# Designing a minibinder against a Flavobacterium BACON domain-containing protein

A phenylalanine with a tyrosine and an aspartate as its sequence neighbours marks one strand of our target, a BACON domain-containing protein from Flavobacterium. The site also includes other strands, loops and a helix near the N-terminus. The binder is a helical protein of 90 residues.

Target sequence: MSKIRVYFTFLLIGFSIISCDRNEDGKADDDIKLSKKDIIMESSQSSYTVETRSTDYWLNEIFLDGKATDLSTINNLGKNWIVVHPEYQVERKEDGKKIVITMNKNNSNADRILMITLQHGNYFDGIRVTQKK

Starting binder: SEFERIIEELRRAFERGDYQEARRILEEHKGELSIEKLEEIAERLIEFLGPKAAFFLLASFLYEVPKEPGEEERAREIFFALLESYAEAQ

A model of the two together, with the target as the first chain:
Amino acid sequence: MSKIRVYFTFLLIGFSIISCDRNEDGKADDDIKLSKKDIIMESSQSSYTVETRSTDYWLNEIFLDGKATDLSTINNLGKNWIVVHPEYQVERKEDGKKIVITMNKNNSNADRILMITLQHGNYFDGIRVTQKK
Amino acid sequence: SEFERIIEELRRAFERGDYQEARRILEEHKGELSIEKLEEIAERLIEFLGPKAAFFLLASFLYEVPKEPGEEERAREIFFALLESYAEAQ
């Protein structure tokens, strides 16, 4: 029995029949306004800068391939911080207007996914970085 | 059951749009959660809240909860299934 088959079925069906009595857009304004949410980076070490039009958000989580990074060494609620990890670095700078993502060289045989989640109030958004093998 | 009570508390928090409360509920019950239970919670949350809320609530708990041998791969599979469901919904 394949666990993946169960998830495929769930994913394919859910969007065809989802409906609400009315749209829910009044609950979730884009309070962050990321300049880019999906980033493809090459295998070599490189950096990418994402800009935000709002500065009133905070860092929620960072995942590398589903493994959360311990954020206890920084003030993740602040507008200026740096997260240093053996495989990447994520910095928030310029009073919260920029997020600079650096990926170290990918020495594995697979694409790596870095997911940075951000929050303001009850609004969530994220930056997905796919680093090629 | 205690599990169904947790599901109902989560549903009520989301009806109020209170993601911080939903996160607190999961944190309070983290010791009672497992990968199997998180998978069921994910299915329920997608049904009544959509995949974005499900991903943002559950992703860290998939990493944090205690795991039996072999469940780390299952947790990774669930994480990426939620992430793809969120990406498809955009």
């Amino acid at each position: 029995m394949s666990k993946i088959r169960v998830y495929f079925t769930f994913l394919l069906i859910g969007f065809s029949i989802i409906s609400c009595d009315r749209n829910e857009d009044g609950k979730a304004d884009d309070d962050i306004k990321l300049s880019k949410k999906d980033i493809i980076m090459e295998s070599s070490q490189s950096s990418y800068t994402v800009e935000t039009r709002s500065t009133d958000y905070w860092l929620n989580e960072i995942f590398l391939d589903g493994k959360a990074t311990d954020l206890s060494t920084i003030n993740n609620l602040g507008k200026n911080w740096i997260v240093v990890h053996p495989e990447y670095q994520v910095e928030r700078k310029e009073d919260g207007k920029k997020i600079v993502i650096t990926m170290n060289k990918n020495n594995s045989n697979a694409d790596r996914i870095l997911m940075i989640t951000l929050q303001h109030g009850n609004y969530f958004d994220g930056i997905r970085v796919t680093q090629k093998k | 059951s205690e599990f169904e009570r947790i599901i109902e508390e989560l549903r009520r928090a989301f009806e109020r749009g209170d993601y911080q409360e939903a996160r607190r509920i999961l944190e309070e019950h983290k010791g009672e959660l497992s990968i199997e239970k998180l998978e069921e919670i994910a299915e329920r949350l997608i049904e009544f809240l959509g995949p974005k809320a499900a991903f943002f609530l559950l992703a860290s708990f998939l990493y944090e909860v205690p795991k039996e041998p072999g469940e780390e791969e299952r947790a990774r599979e669930i994480f990426f299934a939620l992430l793809e469901s969120y990406a498809e919904a955009q």

All structures here are computed, and each binding outcome is judged from those models rather than measured. Every trial makes an edit to the parent, meaning the best design so far, and is compared with it.

## Trial 1: p.Phe56Tyr

What does adding a hydroxyl to this ring in binder helix 4 do?

Result: Predicted binding is greatly reduced. Phe56 lies against target Thr117, Phe124 and Asp125, whereas Tyr56 keeps only Phe124, and the binder shifts. The hydroxyl may not fit where the ring sits.

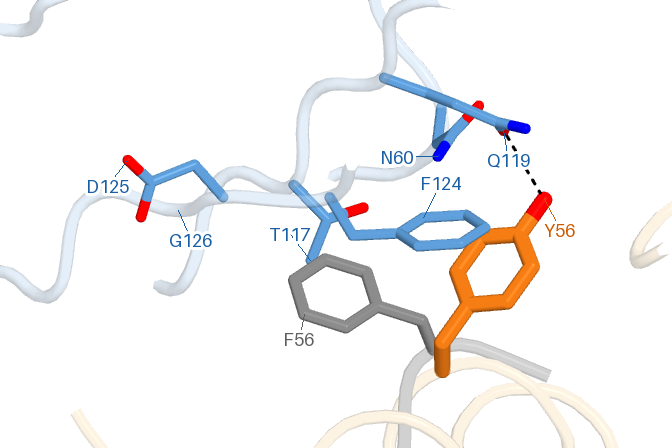
The p.Phe56Tyr edit near target Thr117, Phe124 and Asp125, with the old side chain gray, the new one orange and target residues blue. In every panel, a dashed line is a polar contact in that particular model; a bond that most other predictions lack is treated as absent in the text.

## Trial 2: p.Tyr19Phe

What about removing a hydroxyl in helix 2?

Result: The edit is predicted to be neutral. Although the binder moves, either ring touches target Asn122 and Phe124. The hydrogen bond to Asn122 involves backbone and survives, so the hydroxyl seems dispensable.

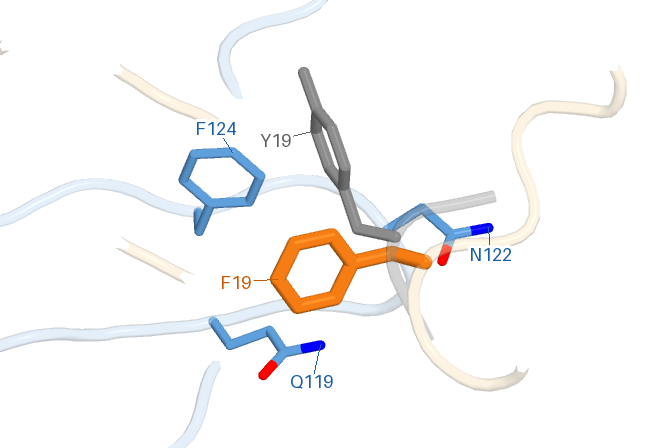
The p.Tyr19Phe edit with target Gln119, Asn122 and Phe124.

## Trial 3: p.Phe79Tyr

How does a ring in helix 5 respond to gaining a hydroxyl?

Result: This design comes out ahead in the prediction and becomes the parent. Tyr79 keeps target Phe63 and Gly66 and adds Asp65, a polar loop residue that plausibly suits a polar ring tip. The binder also repositions: its Glu39 meets target Ile4, and its Lys52 forms a salt bridge with target Asp25. The gain may therefore be partly indirect.

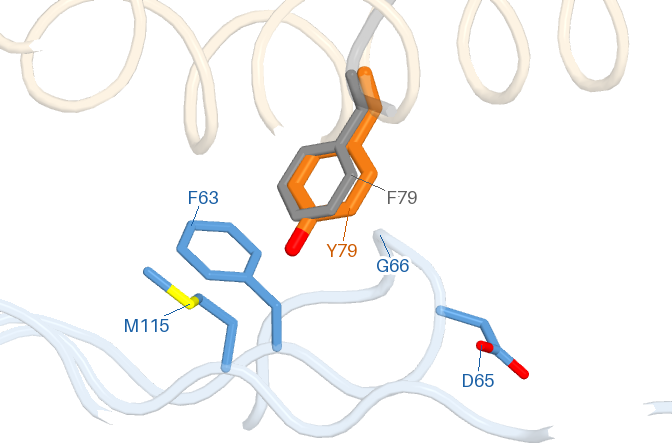
The p.Phe79Tyr edit with target Phe63, Asp65 and Gly66.

## Trial 4: p.Phe55Trp

What happens when a ring in helix 4 is enlarged?

Result: The edit is predicted to be severely damaging. Phe55 rests on target Met115, but with Trp55 the binder cannot be placed reliably. The double ring may be too bulky here.

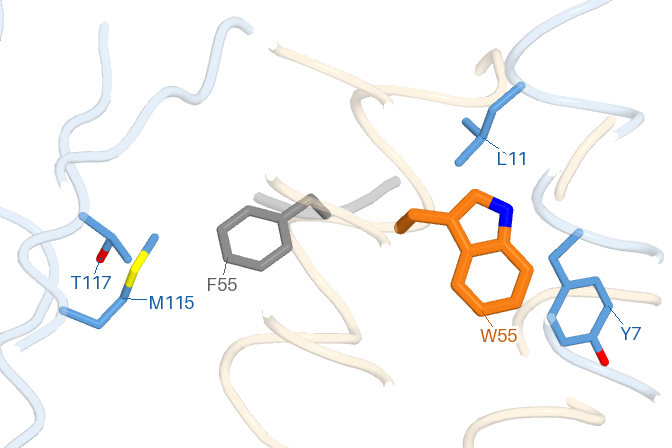
The p.Phe55Trp edit with target Tyr7, Leu11, Met115 and Thr117.

## Trial 5: p.Tyr19Phe

Does this helix 2 edit behave differently with Tyr79 present?

Result: Predicted binding is essentially unchanged. Tyr19 in this parent touches target Gln119, Asn122 and Phe124; Phe19 keeps Phe124 and the backbone hydrogen bond to Asn122. Binder Arg23 loses its salt bridge to target Glu61 at no evident cost.

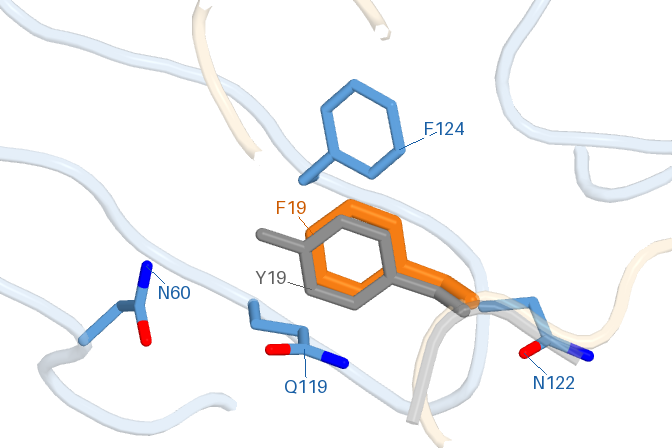
The p.Tyr19Phe edit among target Asn60, Gln119, Asn122 and Phe124.

## Trial 6: p.Arg76Gln

What follows when a long, positive side chain in helix 5 becomes a shorter amide?

Result: The variant is a better predicted binder and is the new parent, carrying both Tyr79 and Gln76. Arg76 only grazes target Asp65, despite their opposite charges. Gln76 hydrogen-bonds to that residue's backbone, suggesting that reach and geometry matter more here than charge.

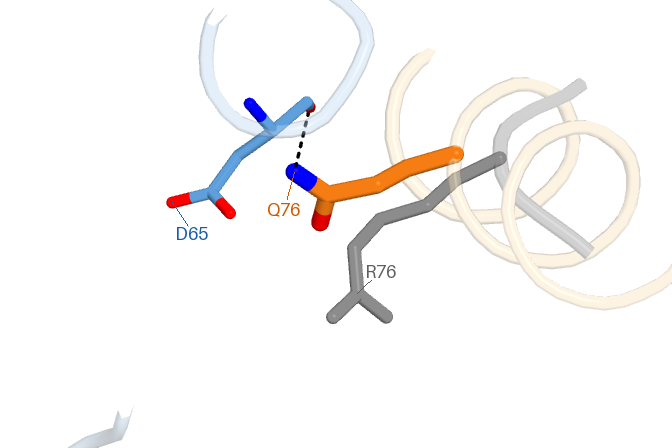
The p.Arg76Gln edit beside target Asp65.

## Trial 7: p.Glu71Asp

Does shortening an acidic side chain in helix 5 matter?

Result: The design falls behind in the prediction. Neither residue touches the target consistently. Elsewhere, binder Tyr63 trades target Ala68 for Gly66, and binder Glu43 loses target Ile4. Aspartate's weaker preference for helices could be responsible, but the contacts give no direct explanation.

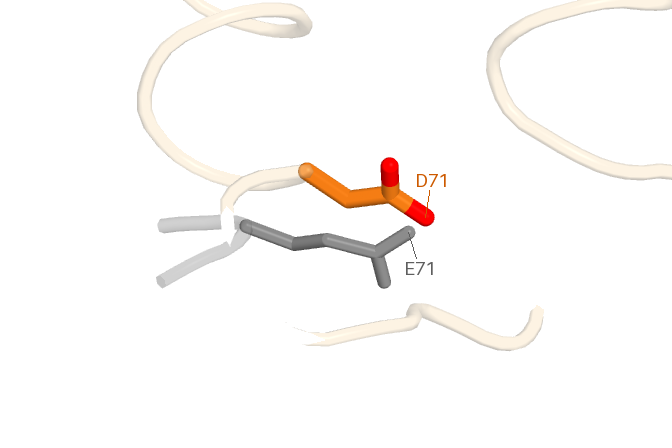
The p.Glu71Asp edit, with no target residue near enough to draw.

## Trial 8: p.Tyr19Phe

How does position 19 respond with Gln76 also in place?

Result: The edit is predicted to be tolerated, without a gain. Tyr19 leans on target Asn122 and Phe124, while Phe19 keeps Phe124 and makes a backbone hydrogen bond to Asn122. Either ring appears to serve.

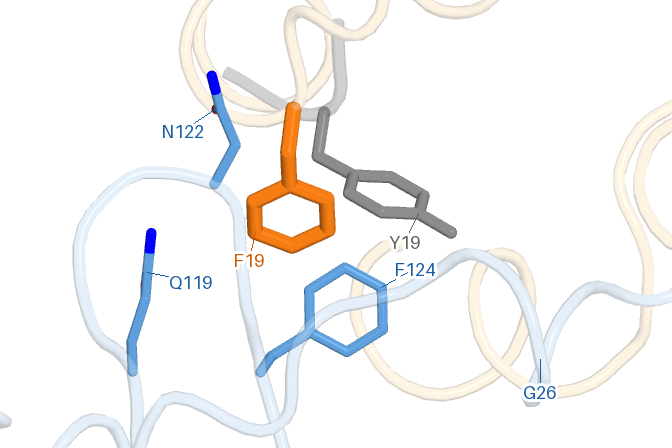
The p.Tyr19Phe edit with target Gly26, Gln119, Asn122 and Phe124.

## Trial 9: p.Ala53Leu

What does a larger hydrophobic side chain do at this helix 4 position?

Result: The prediction puts it level with the parent. Ala53 has no lasting contact, whereas Leu53 reaches target Phe124. Binder Tyr19, Lys52 and Phe56 already touch that ring, perhaps leaving little to gain.

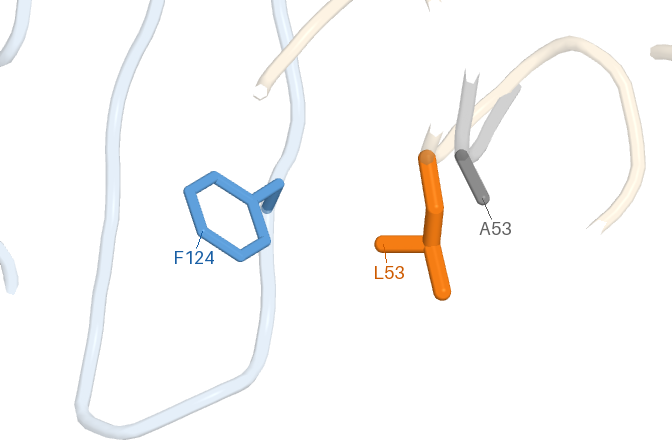
The p.Ala53Leu edit beside target Phe124.

## Trial 10: p.Arg16Asn

What is the effect of removing a positive charge from helix 1?

Result: Predicted binding stays about the same. Neither side chain engages the target steadily, which probably explains the tolerance, even though the binder shifts and its Ile46 leaves target Phe8.

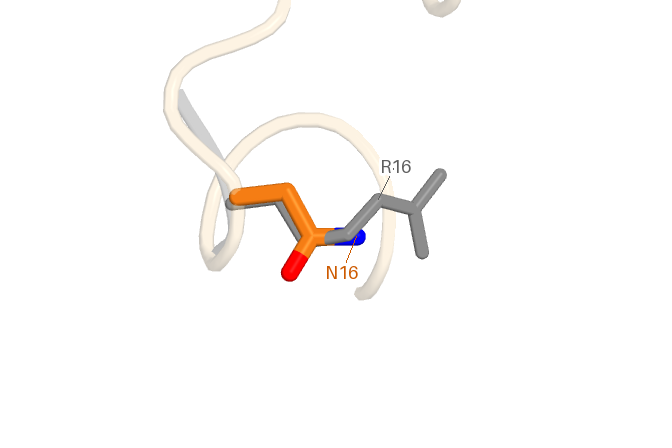
The p.Arg16Asn edit, with the old binder overlaid on the new pose and no target residue within drawing range.

## Trial 11: p.Phe55Tyr

How does tyrosine fare at position 55?

Result: The change is predicted to be neutral. Tyr55 sits against target Met115, as Phe55 does. Binder Leu83 gains target Ile113, while binder Tyr86 loses Met115. Taken with trial 4, this suggests room for a hydroxyl but not for a second ring.

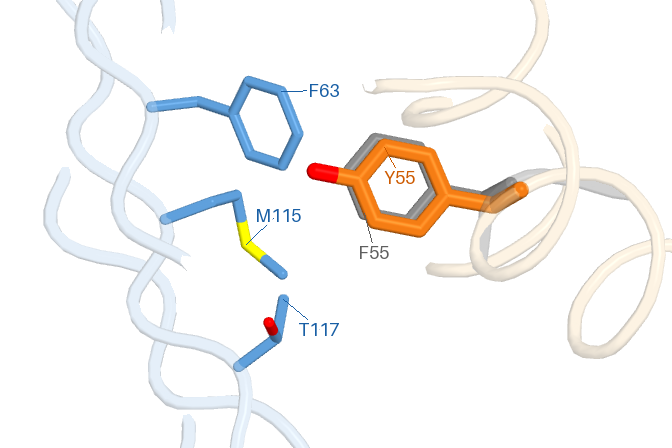
The p.Phe55Tyr edit with target Phe63, Met115 and Thr117.

## Trial 12: p.Tyr86Trp

What does tryptophan do late in helix 5?

Result: It is predicted to be tolerated, with no advantage. Trp86 keeps the contact with target Met115 but lacks Tyr86's hydrogen bond to target Asp125. Either that bond contributes little or the larger ring compensates.

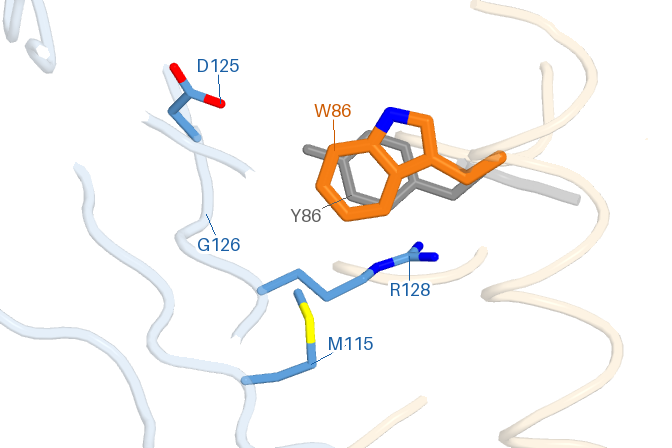
The p.Tyr86Trp edit with target Met115, Asp125 and Arg128.

## Trial 13: p.Glu47Arg

What comes of reversing a charge in helix 3?

Result: The variant is neither a better nor a poorer predicted binder. Glu47 has no regular partner, but Arg47 lies against Phe15 in the target's helix, as arginine often does with aromatic rings. Binder Glu43 loses target Ile4, possibly offsetting this.

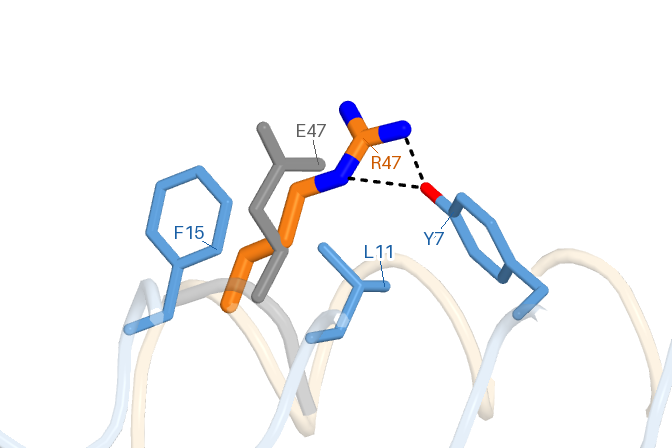
The p.Glu47Arg edit with target Tyr7, Leu11 and Phe15.

## Trial 14: p.Gln90Lys

How does a positive side chain fare at the binder's C-terminus?

Result: The edit is predicted to be deleterious. Gln90 brushes target Lys37 and Asp125, while Lys90 holds no steady contact. The binder moves, with its Glu39 leaving target Ile4 and its Glu43 leaving Ile4 and Tyr7. Repulsion from Lys37 is one possible cause.

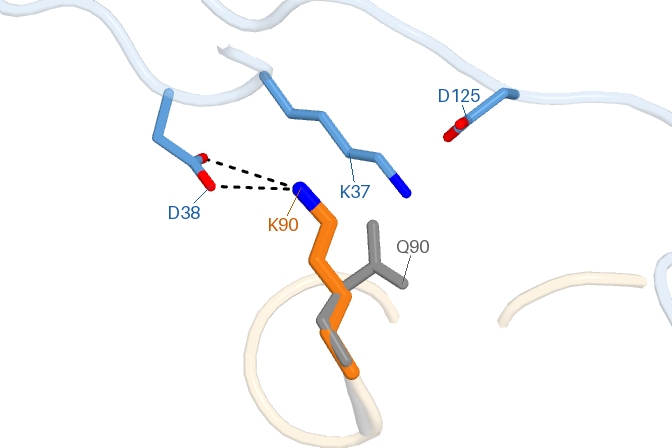
The p.Gln90Lys edit with target Lys37, Asp38 and Asp125.

## Trial 15: p.Tyr63Phe

What happens when this helix 4 tyrosine loses its hydroxyl?

Result: The design comes out far behind in the prediction. Tyr63 rests along target loop residues Lys67 and Ala68; Phe63 of the binder meets Gly66 instead. The binder shifts, and its Ile46 loses target Phe8. The hydroxyl may help seat the ring on this loop, although no hydrogen bond is seen.

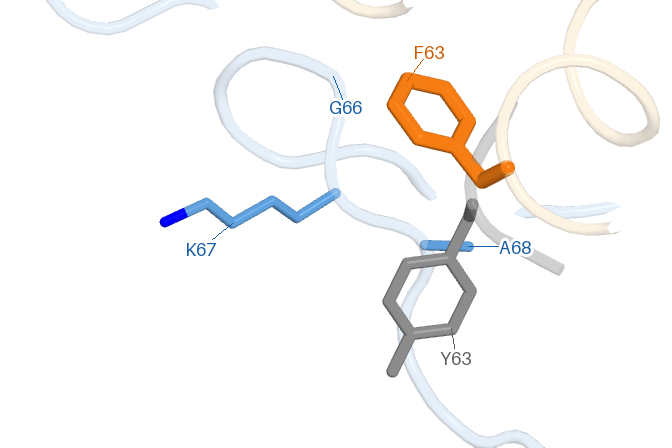
The p.Tyr63Phe edit with target Gly66, Lys67 and Ala68.

## Trial 16: p.Ala89Glu

What does a negative charge at the end of helix 5 do?

Result: Predicted binding is effectively unchanged. Neither residue makes a persistent contact. The binder moves, and its Glu39 and Glu43 lose target Ile4 while its Ile46 loses target Phe8. Similar losses in trials 14 and 15 may therefore not explain those outcomes.

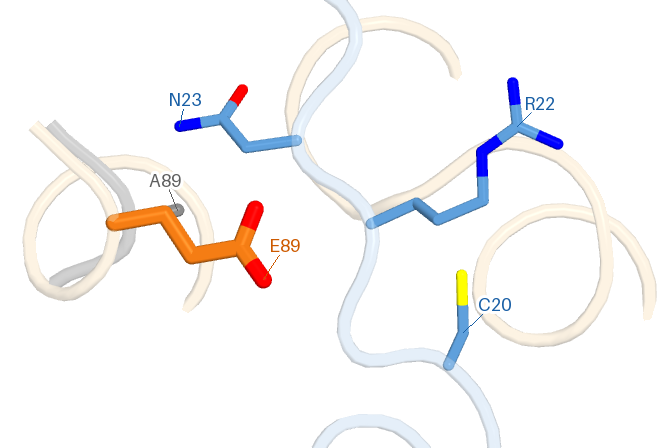
The p.Ala89Glu edit near target Cys20, Arg22 and Asn23, with the old binder overlaid on the new pose.

## Trial 17: p.Phe56Met

How does a flexible hydrophobic chain fare at position 56?

Result: The variant is a much poorer predicted binder. Met56 keeps target Thr117 and Phe124 but, like Tyr56, loses Asp125. A new hydrogen bond from binder Tyr86 to the backbone of target Gly126 does not rescue it. The site seems to need phenylalanine's flat, unsubstituted ring.

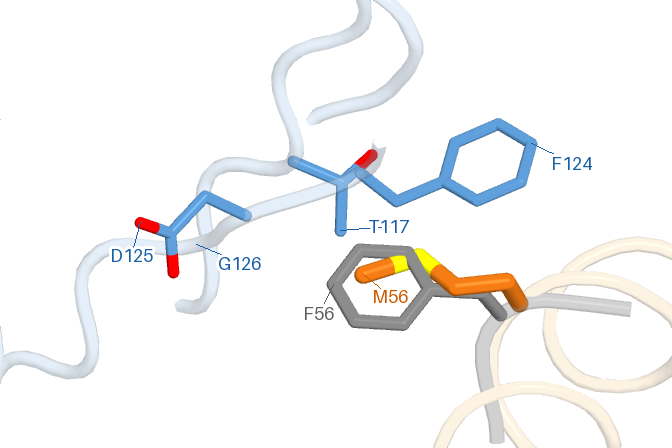
The p.Phe56Met edit with target Thr117, Phe124, Asp125 and Gly126.

## Trial 18: p.Leu49Pro

What does proline do in helix 3?

Result: It is predicted to be highly damaging. Leu49 has no consistent target contact, yet Pro49 leaves the model without a dependable binding position. Proline lacks the backbone hydrogen that helices rely on, so it may distort the binder itself.

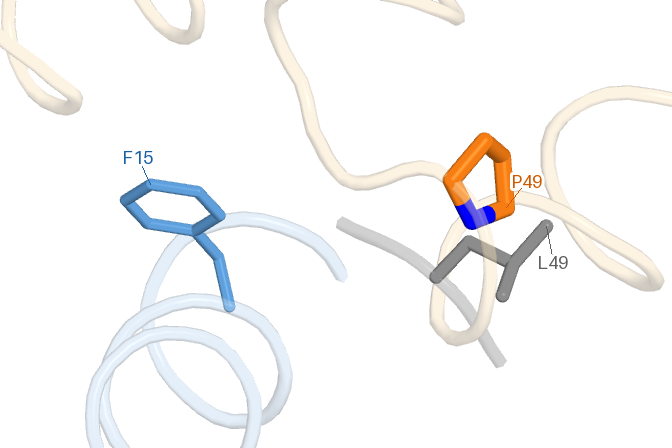
The p.Leu49Pro edit near target Phe15.

## The resulting design

The best design comes from trial 6 and carries p.Arg76Gln and p.Phe79Tyr. It is a better predicted binder than the starting design, and its interface is modelled with confidence.

Final binder: SEFERIIEELRRAFERGDYQEARRILEEHKGELSIEKLEEIAERLIEFLGPKAAFFLLASFLYEVPKEPGEEERAQEIYFALLESYAEAQ

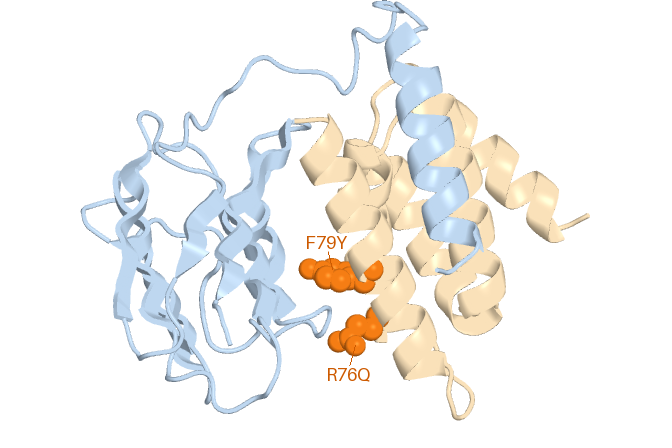
The whole final complex, with the target pale blue, the binder pale orange and the side chains that differ from the start as orange spheres.

## What this target wants from a binder

On the target's strands, the predictions favor aromatic side chains of the proper size. Binder position 56 prefers phenylalanine against target Thr117, Phe124 and Asp125. Positions 19 and 55 accept phenylalanine or tyrosine, against Phe124 and Met115 respectively, and position 86 accepts tyrosine or tryptophan against Met115.

Along the target's Asp65 to Ala68 loop, they favor uncharged side chains with polar tips: tyrosine at binder positions 63 and 79, and glutamine at 76 to reach the Asp65 backbone. Binder Ile46, Ile78 and Leu82 add hydrophobic contacts with the target's helix in the model, though no trial edits them.

The predictions argue most strongly against tyrosine or methionine at binder position 56, tryptophan at 55, phenylalanine at 63 and proline at 49, and also against aspartate at 71 and lysine at 90. Extra contacts from positions 47 and 53 bring no predicted benefit.